The target was the nitrogen regulatory protein P-II from Rhodospirillaceae: MANLYPEKLITIITTSMLEERLVRVFHERGTSGYTIVPARGAGSRGEQTGMDFDANILVKVVLPADRMDPVLGDLKRLIGQGHHLTIYVGDVAVIRPEKFTKPFGA

The starting binder was a nanobody (VHH) of 124 residues: DVQLVESGGGLVQPGGSLRLSCAYSGSGLKVLSLDWYRQAPGKERELVAGIGRFLYGPADSTNYADSVKGRFTISRDSAKNTVYLQMNSLKPEDTAVYYCNAFVLRRGVIGAYWGQGTQVTVSS

Folding the sequences together gives this model.
């Protein structure tokens, strides 16, 4: 297999009000990076219907399997505090997996 | 469809015991964790106990609210799709509606689901 390594993908759709907290989760759990974009859509839970699209974000993070459970635990904690998050999990293949498994520094 | 059904509630004297059950069902589901919450009249819902291993844990881990440690035990029978809460040395302040809440993966989507609750009444 030429330079493709299996990784995990978490996709989160939620309110932009949670952006800072999600970034803290990713940094504290040692993920190497994430992407955040403005979002709107149909088919989400009804309480998201009719909001400005600027009020929603879509977050994608690629991470090794051993980071999944700590991150999911933090996301569960946010749901338990009453926040609405739509969470998708999946498998991806990436080139140069060390970008996603090694922290910056030193 | 993911369904959670609580049972085992009832009226009991102080110092007594009850065992709550939360039976979960649904096609293609994986329960990542299950928590018991309770809500007394006029109070906010509070976490009582939780159990789970998420995706990759080698075994279930458990956690408890300080107010129930040493008296309550959470356990899981995966063959029966059921989580239990054994409640010993019950006190009047344990009176509440008890809810199970499951953190579930199904077809690539994670969600949280609630049962309808079971009443526990501890009266002297």
């Amino acid at each position: 297999m030429a330079n493709l390594y299996p990784e995990k993908l978490i996709t989160i759709i939620t309110t932009s009000m949670l952006e800072e907290r999600l970034v803290r989760v990713f940094h504290e759990r040692g993920t190497s990076g994430y992407t955040i974009v403005p979002a709107r859509g149909a088919g989400s839970r009804g309480e998201q219907t009719g909001m400005d699209f600027d009020a929603n974000i879509l977050v994608k993070v690629v991470l090794p399997a051993d980071r999944m459970d700590p991150v999911l635990g933090d996301l569960k904690r946010l749901i338990g505090q009453g926040h609405h998050l739509t969470i998708y999990v999946g498998d991806v293949a990436v080139i140069r997996p060390e970008k996603f498994t090694k922290p910056f520094g030193a | 469809d993911v369904q959670l059904v609580e049972s085992g509630g009832g009226l009991v004297q102080p110092g007594g015991s009850l065992r709550l059950s939360c039976a979960y069902s649904g096609s293609g589901l994986k329960v990542l964790s299950l928590d018991w919450y309770r809500q007394a009249p006029g109070k906010e819902r509070e976490l009582v106990a939780g159990i789970g291993r998420f995706l990759y844990g080698p075994a279930d881990s458990t956690n408890y609210a300080d107010s129930v440690k040493g008296r309550f035990t959470i356990s899981r029978d995966s063959a029966k799709n059921t989580v239990y809460l054994q409640m010993n040395s019950l006190k009047p302040e344990d009176t509440a509606v008890y809810y199970c809440n499951a953190f579930v993966l199904r077809r690539g989507v994670i969600g949280a689901y609630w049962g309808q609750g079971t009443q526990v009444t501890v009266s002297s």

The site combined a target helix, carrying Met68, Asp69, Leu72 and Lys76, with a strand running from Thr86 to Val89. The binder's first recognition loop, CDR1, met Lys76, CDR2 lay against the helix around Asp69, and CDR3 paired with the strand through backbone hydrogen bonds. Nothing was measured: all structures and effects on binding were predicted by a model. Each design was made from the best one so far, called the template, and mutations were always in the binder.

The first design changed aspartate 35 to glutamate in CDR1, where the aspartate formed a salt bridge with target Lys76. The model predicted greatly impaired binding. It could not place the variant reliably on the target. Since glutamate keeps the charge and adds a methylene group, the position probably had little room for extra length.

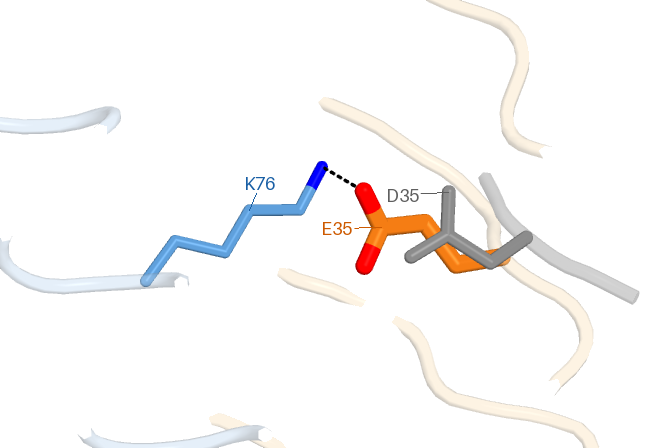
Aspartate 35 to glutamate beside target Lys76, with the old side chain gray, the new one orange and the target blue. Throughout, dashed lines are the polar contacts of just the one model drawn; only those that persist from model to model count as bonds in the text.

Next came glycine 57 to alanine in CDR2, where the backbone hydrogen-bonded to target Asp69. Carrying this mutation, the binder was predicted to interact far more weakly than the template. The hydrogen bond survived, but binder Phe103 lost its contact with target Leu72. Glycine allows backbone angles that other residues resist, so even a methyl group may have strained the loop.

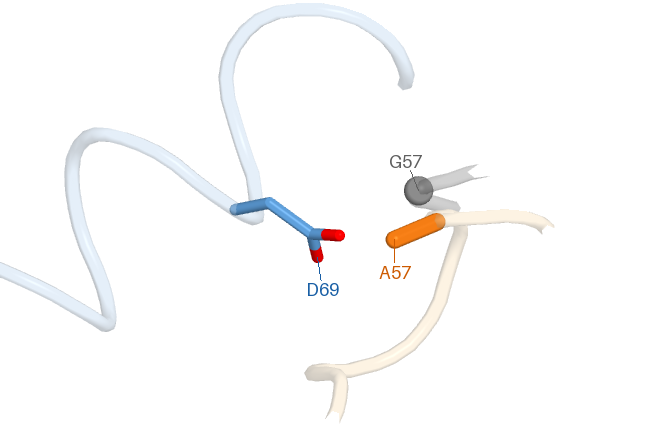
Glycine 57 to alanine, shown with target Asp69.

The third design combined leucine 32 to isoleucine in CDR1 with arginine 53 to lysine and leucine 55 to isoleucine in CDR2. Leu32 had grazed target Leu72 and Arg53 target Asp69, while Leu55 rested against target Met68 and Leu72 and bonded to Asp69 through its backbone. For this variant, the modelled interface bound far worse. No dependable structure of the complex emerged, and the loss could not be assigned to any one of these conservative mutations.

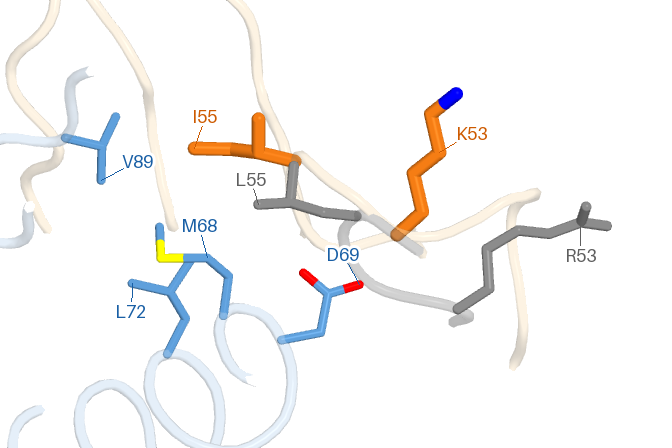
Leucine 55 to isoleucine and arginine 53 to lysine, with target Met68, Asp69, Leu72 and Val89.

Proline 58 to serine altered a CDR2 residue with no lasting contact with the target. The model returned improved binding, and this design became the template. Serine made no consistent contact either, so direct interactions did not explain the gain. Removing the rigid proline ring may have let the loop settle more comfortably.

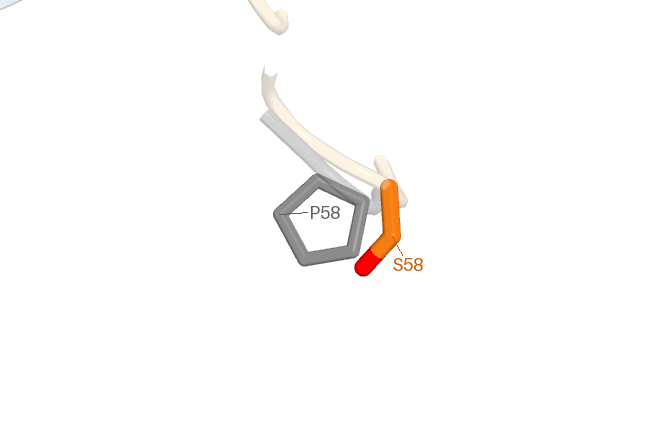
Proline 58 to serine, with no target residue near enough to draw.

Arginine 53 to leucine replaced a CDR2 residue that only brushed target Asp69. With leucine there, the computed interaction was far weaker than the template's. The binding arrangement became uncertain. So light a contact hardly explained the loss, though the arginine may have supported the loop or offered favorable charge near the aspartate.

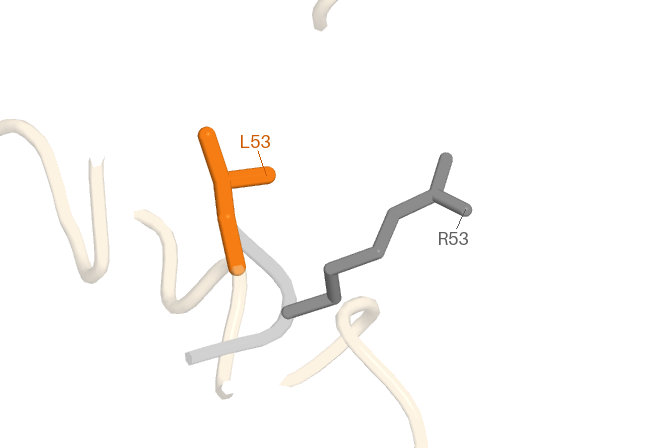
Arginine 53 to leucine, with no target residue within drawing range.

In CDR3, phenylalanine 103 to aspartate exchanged a ring that lay against target Leu72 and Lys76. This variant's interface was predicted to bind far worse, and the model found no convincing fit. Although a carboxylate can pair with lysine, this position probably needed nonpolar bulk against the leucine and the lysine's hydrocarbon stem.

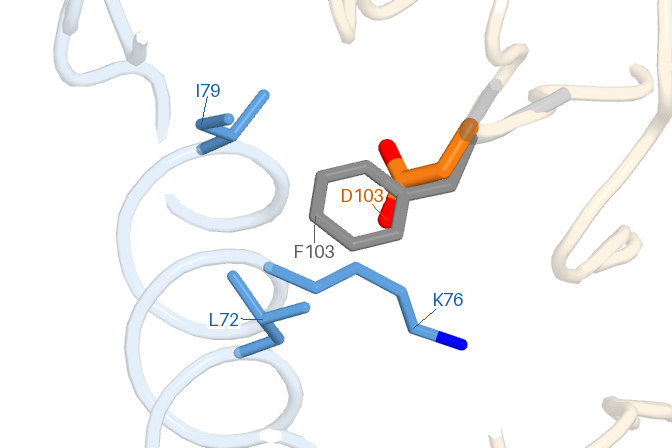
Phenylalanine 103 to aspartate, overlaid on the template's pose, with target Leu72, Lys76 and Ile79.

Another design joined leucine 32 to methionine, arginine 53 to serine, leucine 55 to isoleucine and tyrosine 56 to lysine. Leu32 and Arg53 had skimmed the helix, Leu55 touched target Met68 and Leu72, and Tyr56 covered target Ala65, Met68 and Asp69. The model indicated severely impaired binding. Ser53 and the backbone of binder Phe54 now hydrogen-bonded to target Asp69, but the backbone bonds from positions 55 and 56 were gone. Ile55 touched only Asp69, and Met32 and Lys56 had no stable partner. The new bonds apparently could not repay the lost anchoring and hydrophobic contact.

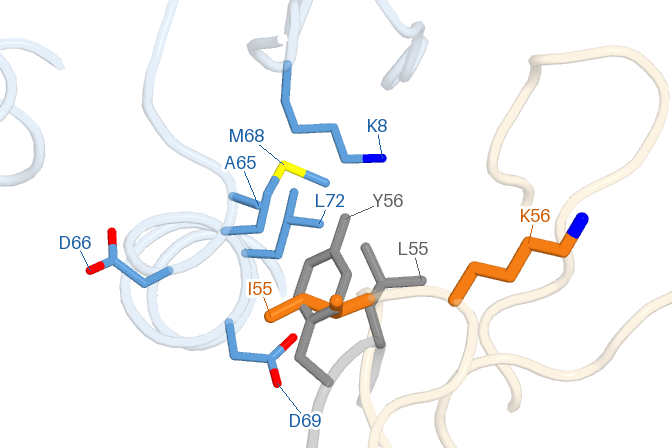
Leucine 55 to isoleucine and tyrosine 56 to lysine, with target Lys8, Ala65, Asp66, Met68, Asp69 and Leu72.

Arginine 53 to asparagine, leucine 55 to isoleucine, tyrosine 56 to phenylalanine and glycine 108 to tyrosine came together next. The CDR2 residues had sat around target Asp69, while Gly108 in CDR3 bonded backbone to backbone with target Val89. Carrying these mutations, the binder was expected to hold the target far more weakly than the template. There was no trustworthy pose to inspect. Isoleucine 55 had now recurred in several poor designs, hinting that its branching near the backbone fitted badly, but it was never tested alone.

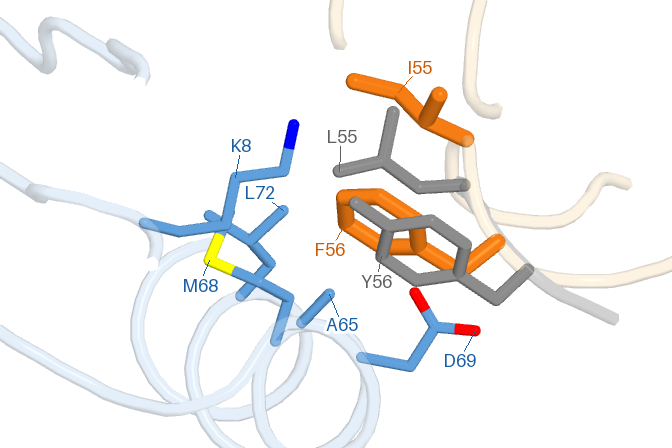
Tyrosine 56 to phenylalanine and leucine 55 to isoleucine, with target Lys8, Ala65, Met68, Asp69 and Leu72.

The following design changed leucine 32 to isoleucine, serine 33 to methionine, phenylalanine 54 to valine and phenylalanine 103 to glycine. Beside the lightly engaged Leu32, Ser33 had hydrogen-bonded to target Lys76, and both rings had pressed against target Leu72 and Lys76. The resulting interface bound far worse in the model, which could not settle on a complex. Shrinking both rings plausibly stripped hydrophobic cover from the helix, though the other mutations may have contributed.

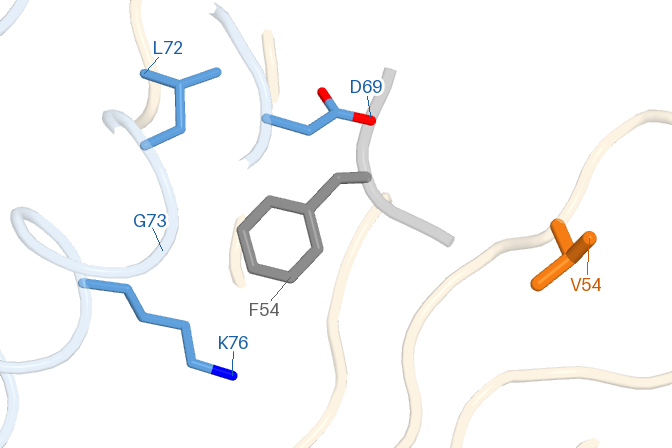
Phenylalanine 54 to valine, overlaid on the template's pose, with target Asp69, Leu72, Gly73 and Lys76.

Serine 33 to aspartate was then combined with leucine 55 to arginine, tyrosine 56 to asparagine and isoleucine 110 to threonine. The first three positions had engaged the helix, and Ile110 in CDR3 nestled among target Leu72, Ile87 and Val89. Predicted binding was greatly impaired, with no reliable placement of the binder. A likely reason was that polar groups, which are costly to take out of water, now faced a largely nonpolar surface.

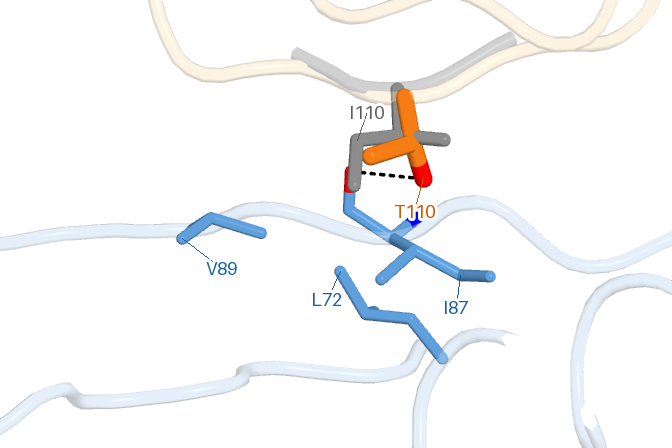
Isoleucine 110 to threonine, with target Leu72, Ile87 and Val89.

Aspartate 35 to asparagine revisited the salt bridge with target Lys76. With the amide, the binder's computed interaction was far weaker than the template's, and its position on the target was unresolved. Asparagine kept the size without the charge, whereas glutamate had kept the charge without the size. Together they suggested that both properties mattered.

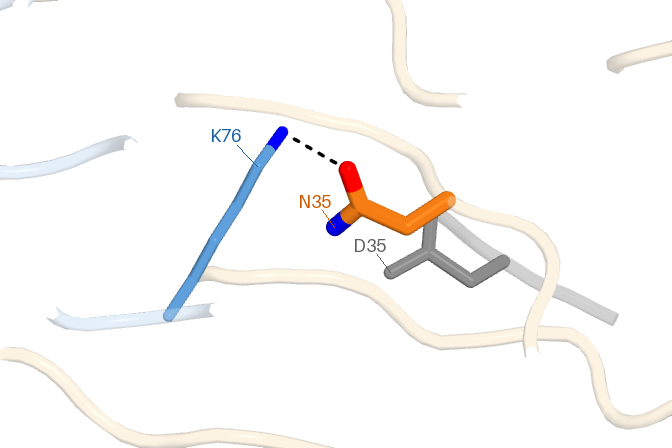
Aspartate 35 to asparagine beside target Lys76.

Glycine 57 to lysine changed a residue that, in this template, only grazed target Asp69. For the lysine variant, the interface was predicted to bind far worse. Lysine likewise just grazed Asp69 and formed no salt bridge. Taken with the alanine result, this pointed to a backbone that needed glycine.

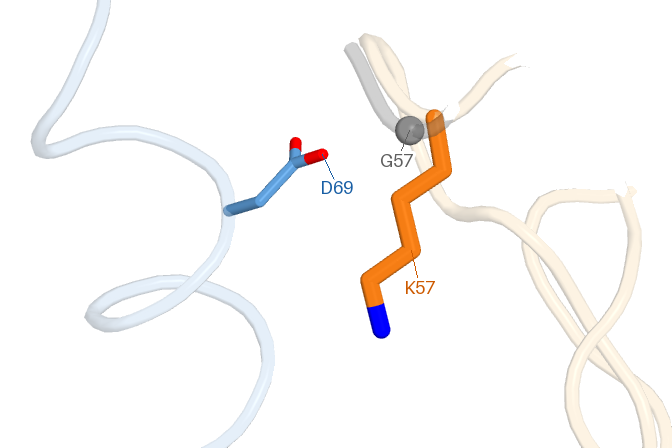
Glycine 57 to lysine, shown with target Asp69.

Isoleucine 110 to tyrosine replaced the side chain lying among target Leu72, Ile87 and Val89, at a position whose backbone bonded to that of Ile87. The model reported sharply impaired binding and offered no credible bound structure. The space between helix and strand was probably too tight for a long ring with a polar tip.

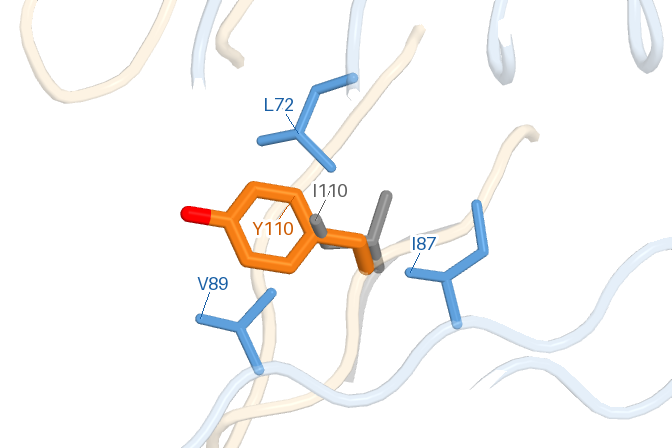
Isoleucine 110 to tyrosine, with target Leu72, Ile87 and Val89.

A CDR3 design combined leucine 105 to valine, glycine 108 to asparagine, valine 109 to arginine and isoleucine 110 to leucine. Leu105 and Gly108 had met target Val89, Val109 leaned on target Tyr88, and Ile110 bridged helix and strand. So mutated, the binder was predicted to interact far more weakly than the template. Its contacts could not be read with confidence. Altered side-chain shapes may have upset the strand pairing, but no single mutation could be blamed.

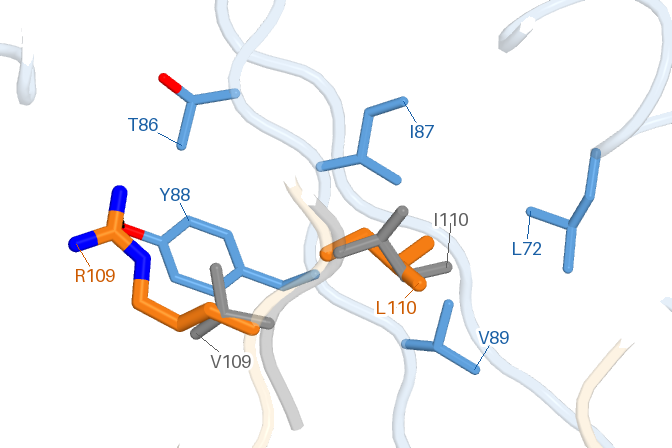
Isoleucine 110 to leucine and valine 109 to arginine, with target Leu72, Thr86, Ile87, Tyr88 and Val89.

Phenylalanine 54 to methionine came with glycine 108 to asparagine, glycine 111 to glutamine and alanine 112 to glycine. Phe54 had covered target Asp69, Leu72, Gly73 and Lys76. In CDR3, Gly108 bonded to target Val89, Gly111 had no regular partner, and Ala112 brushed target Ile79. This variant's modelled interface bound better, and all four mutations entered the template.

Met54 kept contact with target Asp69 and Leu72, Asn108 preserved the backbone bond, and Gly112 still brushed Ile79. Gln111 now lay against target Thr86 and hydrogen-bonded to it. Binder Phe103 reached target Ile87 and binder Trp114 met target Gly80, while binder Leu105 left Val89. A longer grip on the strand was a plausible cause, though the mutations were not separated.

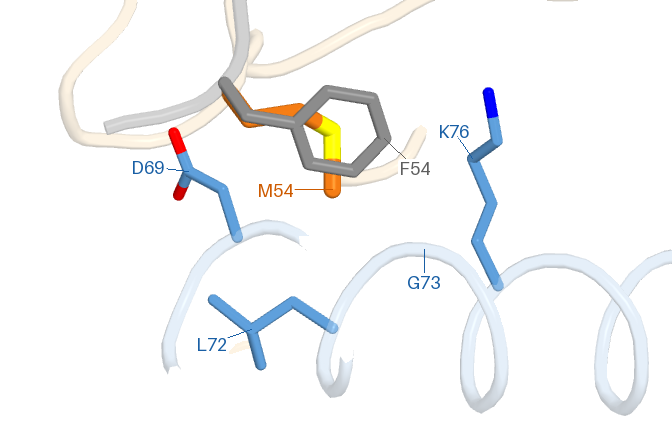
Phenylalanine 54 to methionine, with target Asp69, Leu72, Gly73 and Lys76.

The next design changed tyrosine 56 to glutamine, phenylalanine 103 to isoleucine and glutamine 111 to leucine. Tyr56 had hydrogen-bonded to target Lys8 and covered Met68 and Asp69, Phe103 touched target Leu72, Lys76, Ile79 and Ile87, and Gln111 held target Thr86. The model predicted heavily impaired binding. The binder shifted, leaving Gln56 with only Asp69, Ile103 with only Lys76 and Ile79, and Leu111 with no persistent contact. Lost aromatic surface and lost hydrogen bonds may both have mattered.

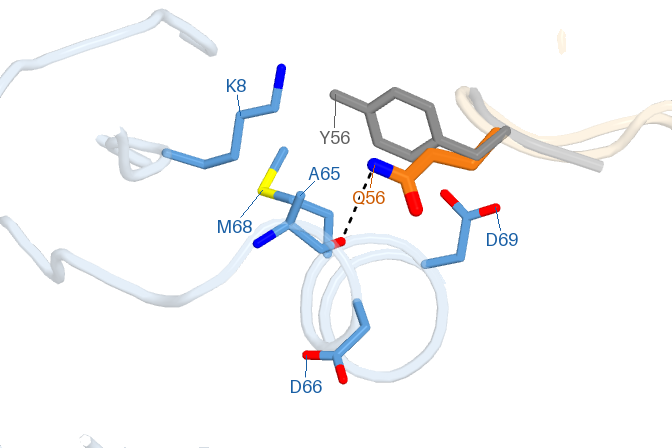
Tyrosine 56 to glutamine, with target Lys8, Ala65, Asp66, Met68 and Asp69.

Lysine 30 to arginine was combined with leucine 55 to tyrosine and arginine 107 to glycine. Lys30 in CDR1 and Arg107 in CDR3 had made no sustained contact, while Leu55 touched target Leu72 and bonded through its backbone to Asp69. Carrying these mutations, the binder formed a stronger predicted interaction than the template, and all three were kept. Tyr55 retained the backbone bond and spanned target Met68, Leu72 and Val89. Binder Tyr56 regained target Ala65, and binder Ser33 lost its hydrogen bond to Lys76. The ring's reach from helix to strand may have helped, although effects from the still unengaged positions 30 and 107 could not be excluded.

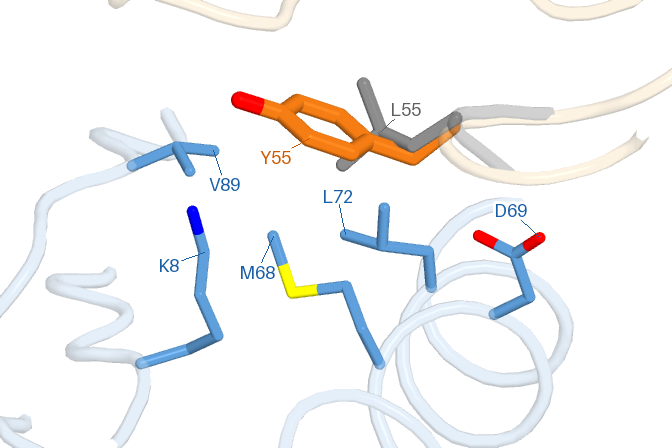
Leucine 55 to tyrosine, with target Lys8, Met68, Asp69, Leu72 and Val89.

That design was the best overall, with a confidently modelled interface and far better predicted binding than the start. It carried Arg30, Met54, Tyr55, Ser58, Gly107, Asn108, Gln111 and Gly112 as its new residues: DVQLVESGGGLVQPGGSLRLSCAYSGSGLRVLSLDWYRQAPGKERELVAGIGRMYYGSADSTNYADSVKGRFTISRDSAKNTVYLQMNSLKPEDTAVYYCNAFVLRGNVIQGYWGQGTQVTVSS

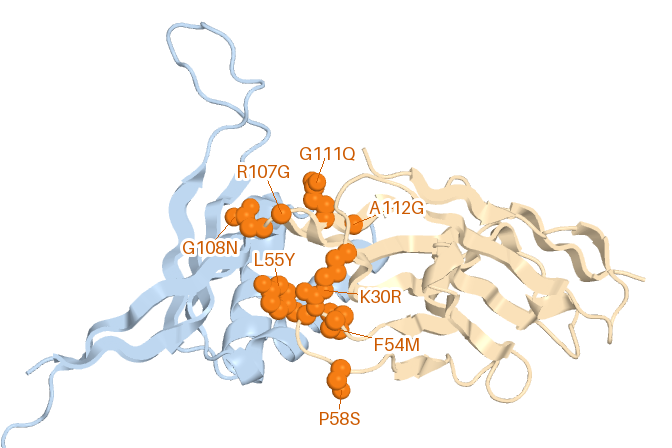
The final complex, with the target pale blue, the binder pale orange and side chains that differ from the start as orange spheres.

The predictions favored a binder that covered the hydrophobic surface around target Leu72 and secured its edges with polar bonds. On the binder, that meant aromatic rings at 56 and 103, isoleucine at 110, methionine or phenylalanine at 54, and tyrosine or leucine at 55, with Met54 and Tyr55 in the best design. The polar anchors were binder Asp35 against target Lys76, the CDR2 backbone against target Asp69, and the CDR3 backbone paired with target Ile87 and Val89. Along that strand, binder Val109 lay on target Tyr88 and binder Gln111 reached target Thr86.

The predictions disfavored changing the length or charge of binder Asp35, adding a side chain at Gly57, and placing leucine at 53, aspartate at 103 or tyrosine at 110. Less directly, the combined mutations argued against isoleucine at 55 and against trading the binder's hydrophobic contacts for much smaller or strongly polar side chains.